Target, a DUF5658 domain-containing protein from Bacillaceae: MVELIRIGITVVLTTQASYFAAMILVYESMMDWYEWSTFPDPENIFEKTVNVVTASFIGVAYWAGLRVKKRNWFMKRVYLVGYLSVYTIFATIVYNILYSFVKFLGRTFGWS

Starting antibody Fv: VH: EVQLVESGGGLVQPGGSLRLSCAASGFDADDDYVHWVRQAPGKGLEWVASINTYADRTSYADSVKGRFTISADTSKNTAYLQMNSLRAEDTAVYYCARRPFYFLEYLYDPPRTDYWGQGTLVTVSS VL: DIQMTQSPSSLSASVGDRVTITCRASQSFFTSSAWYQQKPGKAPKLLIYSASTLQSGVPSRFSGSRSGTDFTLTISSLQPEDFATYYCQQYNPRYWTFGQGTKVEIK

Predicted structure:
Amino acid sequence: MVELIRIGITVVLTTQASYFAAMILVYESMMDWYEWSTFPDPENIFEKTVNVVTASFIGVAYWAGLRVKKRNWFMKRVYLVGYLSVYTIFATIVYNILYSFVKFLGRTFGWS
Amino acid sequence: EVQLVESGGGLVQPGGSLRLSCAASGFDADDDYVHWVRQAPGKGLEWVASINTYADRTSYADSVKGRFTISADTSKNTAYLQMNSLRAEDTAVYYCARRPFYFLEYLYDPPRTDYWGQGTLVTVSS
Amino acid sequence: DIQMTQSPSSLSASVGDRVTITCRASQSFFTSSAWYQQKPGKAPKLLIYSASTLQSGVPSRFSGSRSGTDFTLTISSLQPEDFATYYCQQYNPRYWTFGQGTKVEIK
Repeated sequence: MVELIRIGITVVLTTQASYFAAMILVYESMMDWYEWSTFPDPENIFEKTVNVVTASFIGVAYWAGLRVKKRNWFMKRVYLVGYLSVYTIFATIVYNILYSFVKFLGRTFGWS
Repeated sequence: EVQLVESGGGLVQPGGSLRLSCAASGFDADDDYVHWVRQAPGKGLEWVASINTYADRTSYADSVKGRFTISADTSKNTAYLQMNSLRAEDTAVYYCARRPFYFLEYLYDPPRTDYWGQGTLVTVSS
Repeated sequence: DIQMTQSPSSLSASVGDRVTITCRASQSFFTSSAWYQQKPGKAPKLLIYSASTLQSGVPSRFSGSRSGTDFTLTISSLQPEDFATYYCQQYNPRYWTFGQGTKVEIK
């Protein structure tokens, strides 16, 4: 149980970082991919769920992409590397906190 | 206040060229596309083309692909539609339009609105 | 490519009538639905977005619904100012697609 939850946390955080790295290489394609993978005005609970799931995996990277949209080609990459660096630091902190909490819950409720 | 003003319409012979302009003011959105939509006399609306306002992503309807080129000058907040090899069936009122999107709208449903220009008439005839 | 089929192409109705316009899309994944009203010589006006959400300032007699790829616009009690042409739309930020239009005329 605890290891499955740790792996799940790792997958979510790593997918975000991978999308970030891809965006540094092919900015326009990754921005297009997000827009084609979400509903602009969700009309039911399924569509809202799709948007929330997509944002959980790659939404931070998409947000960073929006912050640099006015920059030229080179400065886009410079700023995105900066955002990725900040994300990596923050993700590492969040991972350690969540994993410690999951280990605590596992001991308390007898999960393995 | 957001305003869209089209210009550059007129009479042109088949095979000729025109450049339409869409001057915009008053907004900055996360997803900020300018769309061109045309309407032939007595006919319905037909989407023509779109561009991201920072001029890095363009899209065209199949009916105009290869003949029309959409572009933007972000310093002037103006989008352009260069229409080449014009045909009689391109005769229409051309509107520019924008529907701003923000990142947070993918997570909640804020009020939405459109901005449309008044239209500019393009007539292609001998 | 999304294909939009709107019906009827025209209709005649009296003030106070209930009017229903139907639109069918060939697909609806990763797009949203809207309805427009257009009067002669004017730019189109957005009535409904997100299939059923009324735009600010639109009278409550207008309503929209969606079932799968079928979309409907309903005017519960037609008023003199509602005689116009109505268009359905499928949209995302980059691409728009319009139906053929429905002209609502006075009987």

The site centered on a target loop running from T38 to N44, which carried the acidic D41 and E43. The preceding helix contributed E28, D32, E35 and W36. A later stretch offered a largely hydrophobic patch at G59, Y62, W63 and L66, followed by the basic R67, K69 and K70.

Antibody residues carry the prefix H: (heavy) or L: (light) and are numbered sequentially along each chain, while target residues have no prefix. All structures and binding effects were computed, not measured, and may be mistaken. Each mutant was made from and compared with the template, the best design up to that point.

## Mutant 1: L:F30G/L:T53S

L:F30 in CDR-L1 lay against W36, S37, T38 and F39, whereas L:T53 in CDR-L2 had no lasting contact with the target. The mutant was predicted to bind worse, and the starting design remained the template.

No reliable pose emerged, so the new contacts were unknown. Removing an aromatic ring from the entrance to the loop was the likelier cause, although the mutations were not tested separately.

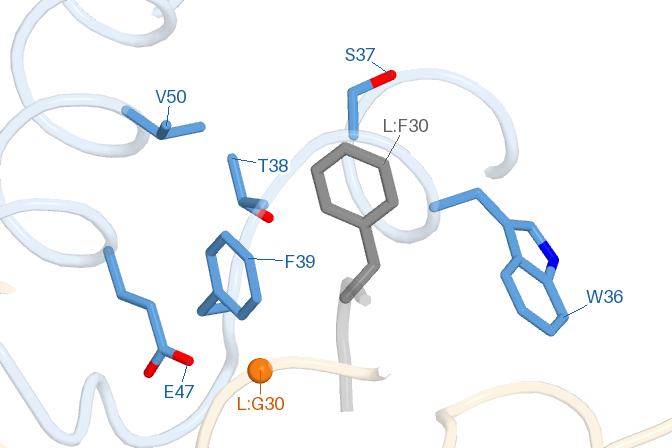
L:F30G overlaid on the template's pose, with the old side chain in gray, the new residue in orange and target residues including W36, S37, T38 and F39 in blue. Dashes in these pictures mark polar contacts in a single prediction; some don't hold up in repeat predictions, and the text doesn't count them.

## Mutant 2: H:D31Y/H:Y106D

In CDR-H1, H:D31 held its negative charge close to that of E35. In CDR-H3, H:Y106 rested on T38. Predicted affinity was about the same, and neither mutation was kept.

H:Y31 packed against Y62, while H:D106 only grazed P40. Relief of charge repulsion at one position may have been offset by lost aromatic packing at the other.

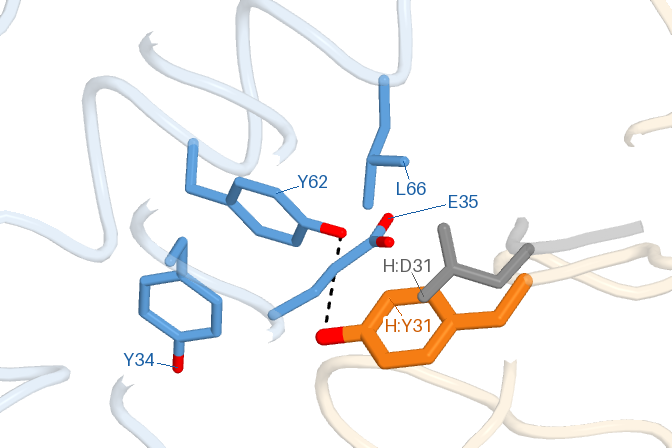
H:D31Y with target residues Y34, E35, Y62 and L66.

## Mutant 3: H:D31T

H:D31, the aspartate beside E35, was now replaced alone. This mutant was predicted to bind far better and became the template.

H:T31 hydrogen-bonded to Y62, and new packing appeared between H:R57 and D32 and between H:Y106 and P42. The gain probably came largely from putting a neutral side chain where carboxylates had repelled each other.

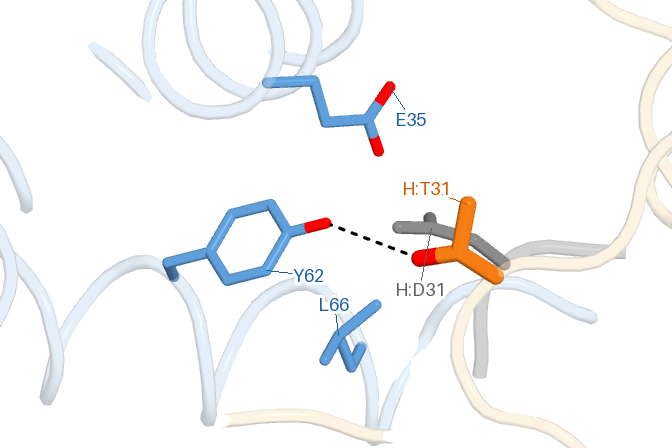
H:D31T with target residues E35, Y62 and L66.

## Mutant 4: L:S33I/L:S50G

L:S33 in CDR-L1 hydrogen-bonded to E43 through both backbone and side chain, and L:S50 in CDR-L2 bonded to the backbone of D41 and P42. The pair was predicted to destabilize the complex severely and was dropped.

L:I33 and L:G50 merely brushed E43. Despite some new contacts elsewhere, L:F30 lost its packing on W36 and S37. Neither replacement has a hydroxyl, which plausibly left the acidic loop short of polar partners.

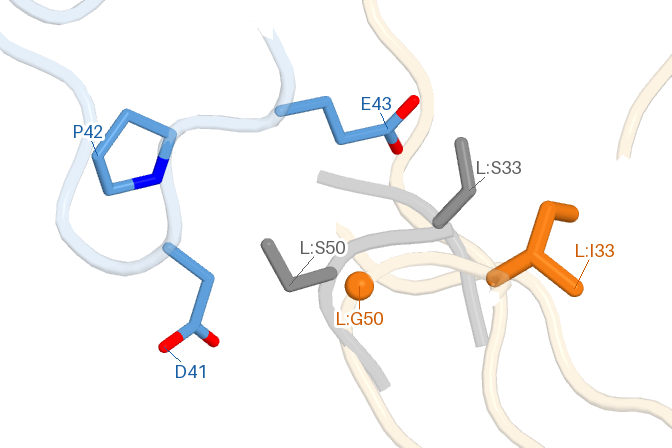
L:S33I/L:S50G beside target residues D41, P42 and E43.

## Mutant 5: H:F103P/L:A51P

The ring of H:F103 in CDR-H3 sat among Y34, G59, Y62, W63 and L66, and L:A51 in CDR-L2 touched E43. The prolines were computed to be highly unfavorable, so the template stood.

H:P103 reached only Y62 and L66. L:P51 still touched E43, but the backbone bond from L:S33 to E43 disappeared. Poorer filling of the hydrophobic patch was a likely cost, and either proline could also have distorted its loop.

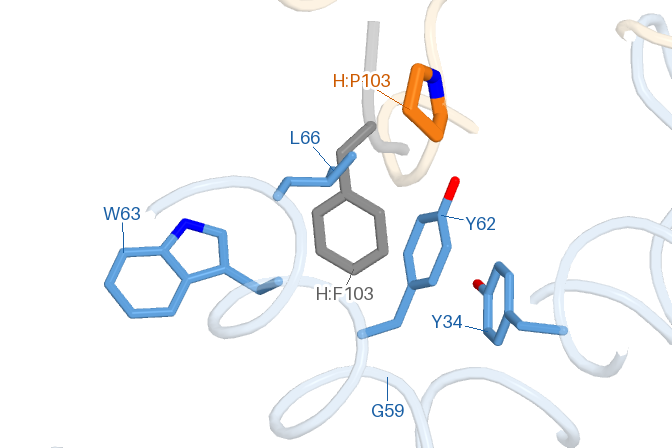
H:F103P among target residues Y34, G59, Y62, W63 and L66.

## Mutant 6: H:F103Y/L:P93Y

H:F103, on the hydrophobic patch, was changed together with L:P93 of CDR-L3, which rested on P40. Predicted affinity was higher, and both tyrosines entered the template.

H:Y103 preserved the ring's packing and added a hydrogen bond to the backbone of G59. L:Y93 kept the contact with P40 and extended to E35. Each added an interaction without giving one up, so either or both could have accounted for the gain.

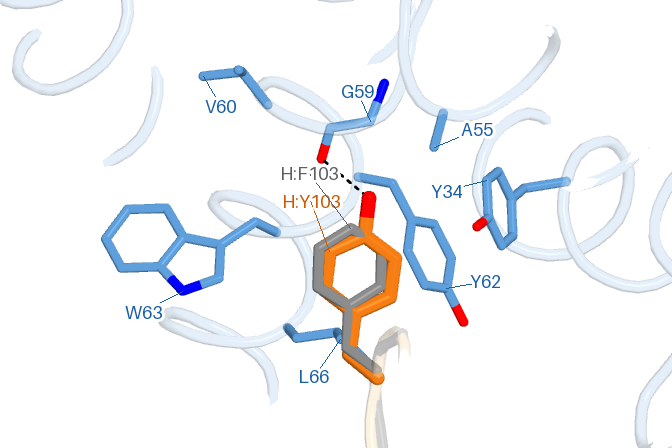
H:F103Y with target residues including Y34, G59, Y62, W63 and L66.

## Mutant 7: L:S32N/L:S50Q

L:S32 in CDR-L1 and L:S50 both lay against D41 and hydrogen-bonded to its backbone, with L:S50 also bonding to that of P42. The mutations were predicted to impair binding greatly and were discarded.

L:N32 kept the bond to D41 and touched P40, D41 and E43, while L:Q50 kept the bond to P42 and the packing on D41. H:Y106 lost a hydrogen bond to the backbone of N51. The larger amides may have crowded the loop, but the contacts did not explain so large an effect.

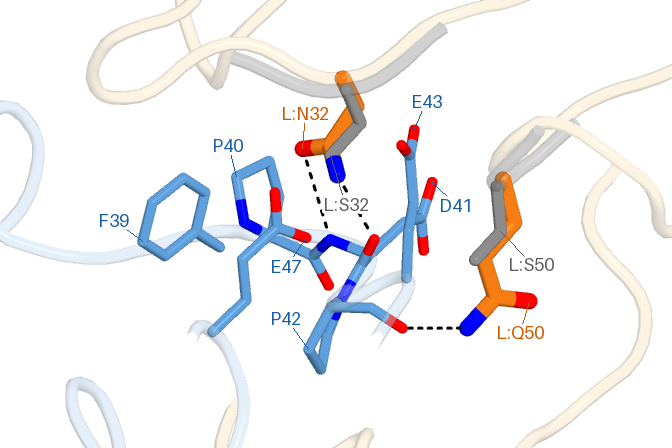
L:S32N/L:S50Q along target residues F39 to E43.

## Mutant 8: H:Y54S/L:R94K

H:Y54 in CDR-H2 leaned on K69 and K70, and L:R94 in CDR-L3 formed a salt bridge with D32. The combination was predicted to stabilize the complex and was carried forward.

H:S54 hydrogen-bonded to the backbone of K69. L:K94 retained the salt bridge and also lay against W36. Elsewhere, H:Y33 gained packing on E35, as did H:R57 on E28. The small serine may have let the heavy chain settle closer, and the lysine's aliphatic stem may have suited the tryptophan, but their shares could not be separated.

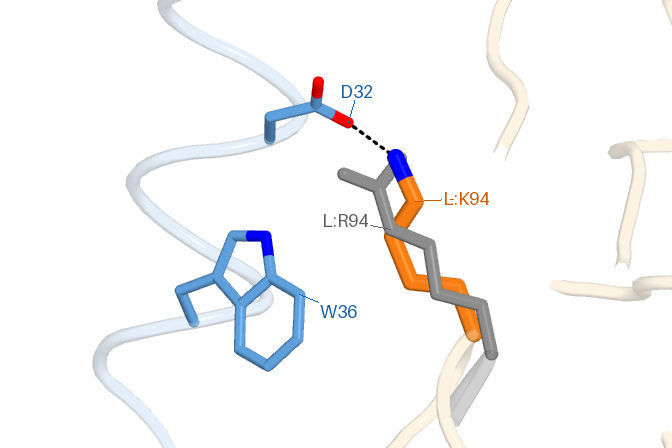
L:R94K with target residues D32 and W36.

## Mutant 9: H:D30Y/H:R112A

H:D30 in CDR-H1 paired with R67, touched L66 and made a backbone hydrogen bond to K69. H:R112 in CDR-H3 paired with D41. Predicted affinity was far lower, and the template was retained.

The mutant could not be placed on the target with confidence. Losing complementary charges at separate parts of the site was a reasonable explanation, though no structure supported it.

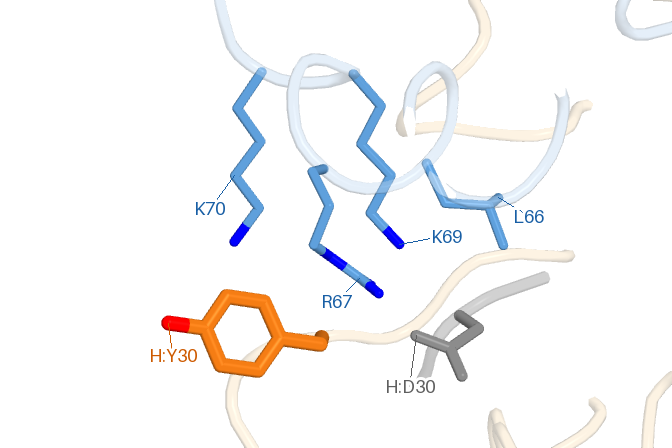
H:D30Y overlaid on the template's pose, near target residues L66, R67, K69 and K70.

## Mutant 10: H:L104E/L:S50N

H:L104 in CDR-H3 made only glancing contact with A55, while L:S50 bonded to the backbone of D41 and P42. This mutant was predicted to bind worse and was set aside.

H:E104 found no stable partner, and L:N50 lay against D41 without the serine's hydrogen bonds. H:Y106 also lost its packing on P42 and its bond to N51. An unpaired charge near a nonpolar surface, extra bulk beside the loop, or both may have been responsible.

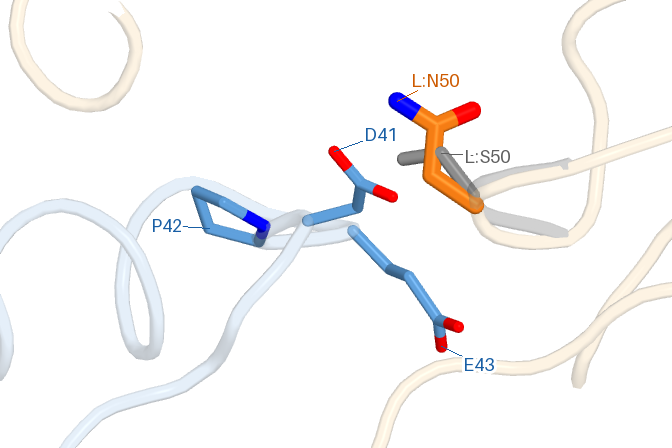
L:S50N beside target residues D41, P42 and E43.

## Mutant 11: H:D30F/L:N92V

H:D30 contacted L66, R67 and K69. L:N92 in CDR-L3 hydrogen-bonded to the backbone of E35 and touched W36. Replacing both was computed to be unfavorable, leaving the template unchanged.

H:F30 kept the contacts with L66 and K69 but could not form the salt bridge with R67. L:V92 only skimmed P40, and L:K94 and L:Y95 came away from W36. Both mutations exchanged a specific polar interaction for hydrophobic surface, apparently without enough packing in return.

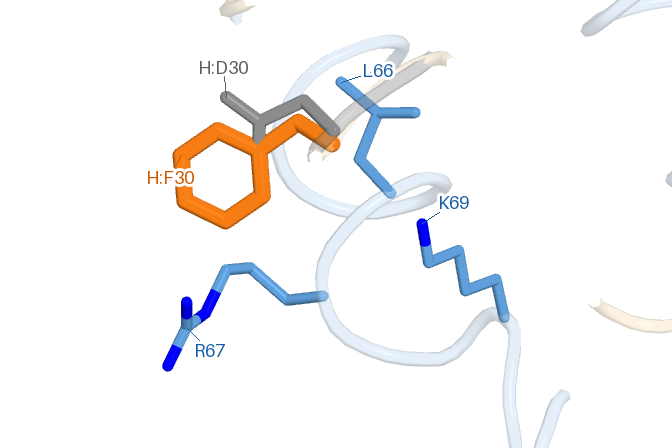
H:D30F with target residues L66, R67 and K69.

## Mutant 12: H:R57L

H:R57 in CDR-H2 stretched across E28, M31 and D32, forming salt bridges with D32 and E35. Leucine was predicted to impair binding and was not adopted.

H:L57 touched only E28. The salt bridges from H:D28 to K69 and K70 also vanished, as did the bond from H:S54 to K69. This single mutation suggested that the acidic helix face called for a long, positively charged side chain here.

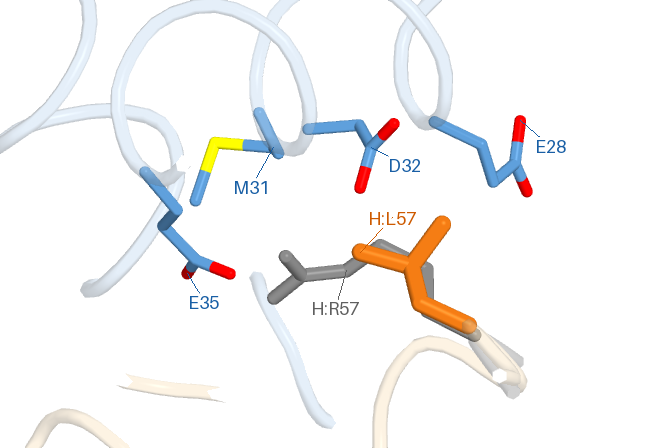
H:R57L facing target residues E28, M31, D32 and E35.

## Mutant 13: H:T31V

H:T31 hydrogen-bonded to Y62, and valine has a similar shape with a methyl in place of the hydroxyl. Predicted affinity was essentially unchanged, so threonine stayed.

H:V31 lightly touched E35, Y62, L66 and K69. The salt bridges of H:D28 and the packing of H:Y33 on E35 were lost at no evident net cost. The hydroxyl thus seemed dispensable, supporting the idea that H:D31T had helped mainly by removing a charge.

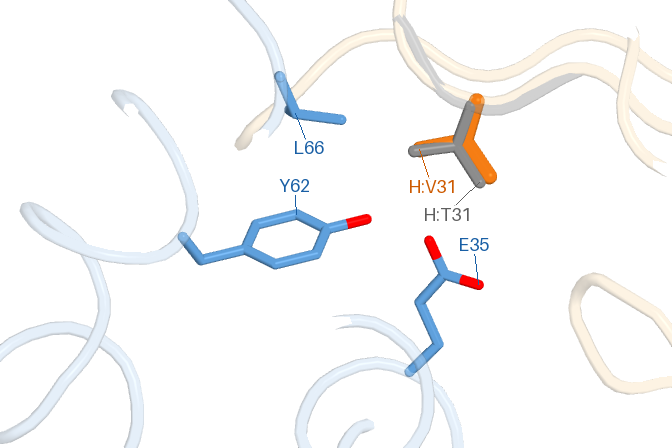
H:T31V with target residues E35, Y62 and L66.

## Mutant 14: H:Y33R

H:Y33 in CDR-H1 both packed against E35 and hydrogen-bonded to it. With arginine, predicted affinity was lower, and the template kept its tyrosine.

Despite the acidic surroundings, H:R33 made no persistent contact. H:R57 lost its packing on D32, and L:N92 lost its bond to E35. An opposite charge probably helps only when it can reach its partner in a suitable geometry, which the tyrosine already had.

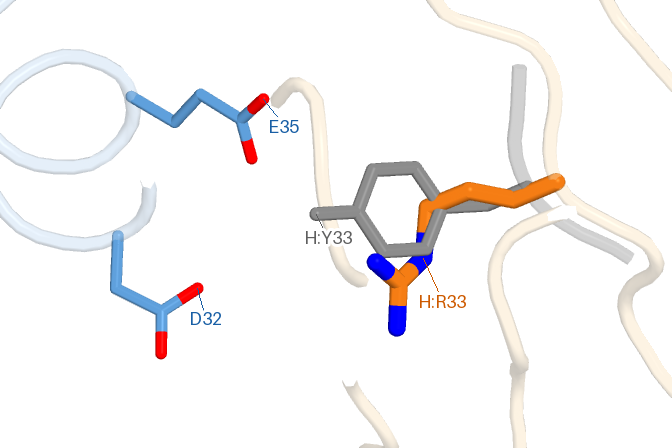
H:Y33R near target residues D32 and E35.

## Mutant 15: H:D109E/L:Y93A

H:D109 in CDR-H3 scarcely reached K48, and L:Y93 lay against E35 and P40. The pair was predicted to destabilize the complex and was not kept.

The longer H:E109 formed a salt bridge with K48, but L:A93 lost touch with the target. H:Y103 gave up its contacts with G59 and picked up E35 and P40. The missing ring and this rearrangement may have outweighed the new ion pair.

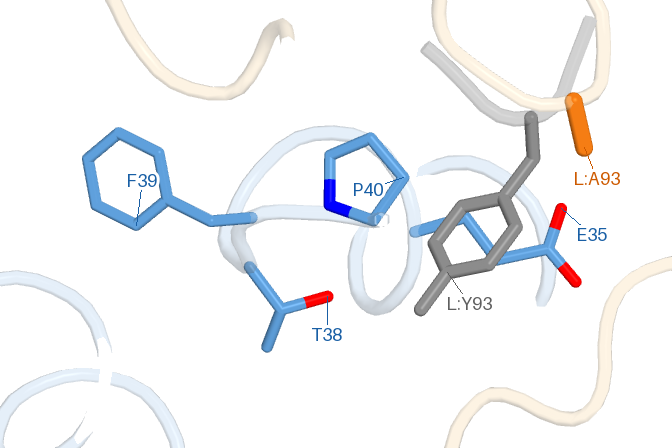
L:Y93A with target residues E35, T38, F39 and P40.

## Mutant 16: L:S50T

L:S50, bonded to the backbone of D41 and P42, was here changed alone. The mutant was predicted to bind about as well as the template, which stayed in place.

L:T50 packed against D41 and E43 instead of making those bonds, and H:D28 lost its salt bridges. The serine's hydrogen bonds therefore appeared replaceable, at least by packing from another small side chain.

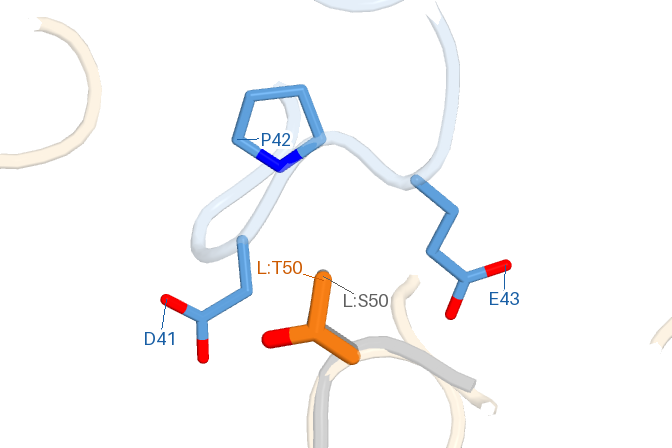
L:S50T beside target residues D41, P42 and E43.

## The design and its interface

The best design was mutant 8, which carried H:D31T/H:Y54S/H:F103Y/L:P93Y/L:R94K and was predicted to bind far better than the start, with a confidently modelled interface.

Final sequence: VH: EVQLVESGGGLVQPGGSLRLSCAASGFDADTDYVHWVRQAPGKGLEWVASINTSADRTSYADSVKGRFTISADTSKNTAYLQMNSLRAEDTAVYYCARRPFYYLEYLYDPPRTDYWGQGTLVTVSS VL: DIQMTQSPSSLSASVGDRVTITCRASQSFFTSSAWYQQKPGKAPKLLIYSASTLQSGVPSRFSGSRSGTDFTLTISSLQPEDFATYYCQQYNYKYWTFGQGTKVEIK

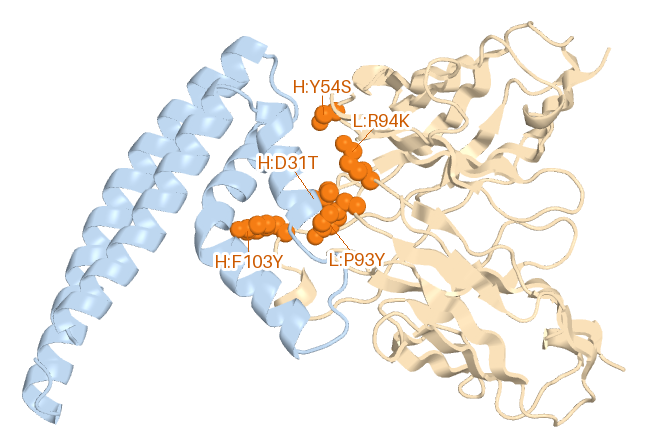
The final complex, with the target in pale blue, the binder in pale orange and side chains that differ from the start as orange spheres.

The predictions favored matching charge locally. The acidic helix was met by H:R57 and L:K94, with H:Y33 and L:N92 hydrogen-bonding to E35 and a neutral threonine or valine at H:31. H:D30 paired with R67 and H:R112 with D41, whereas the salt bridges of H:D28 seemed to matter little.

They also favored aromatic rings at H:103 on the hydrophobic patch, at L:30 against W36 to F39 and at L:93 against E35 and P40. Small polar side chains suited L:32, L:33 and L:50 along the acidic loop, and H:54 beside K69. Many of these preferences came from paired mutations, so the firmest evidence concerned H:31, H:33, H:57 and the tolerance for threonine at L:50.

The predictions argued against a negative charge at H:31, arginine at H:33, shrinking the rings at H:103, L:30 or L:93, bulkier side chains along D41 to E43, and trading the salt bridges at H:30, H:57 or H:112 for uncharged residues.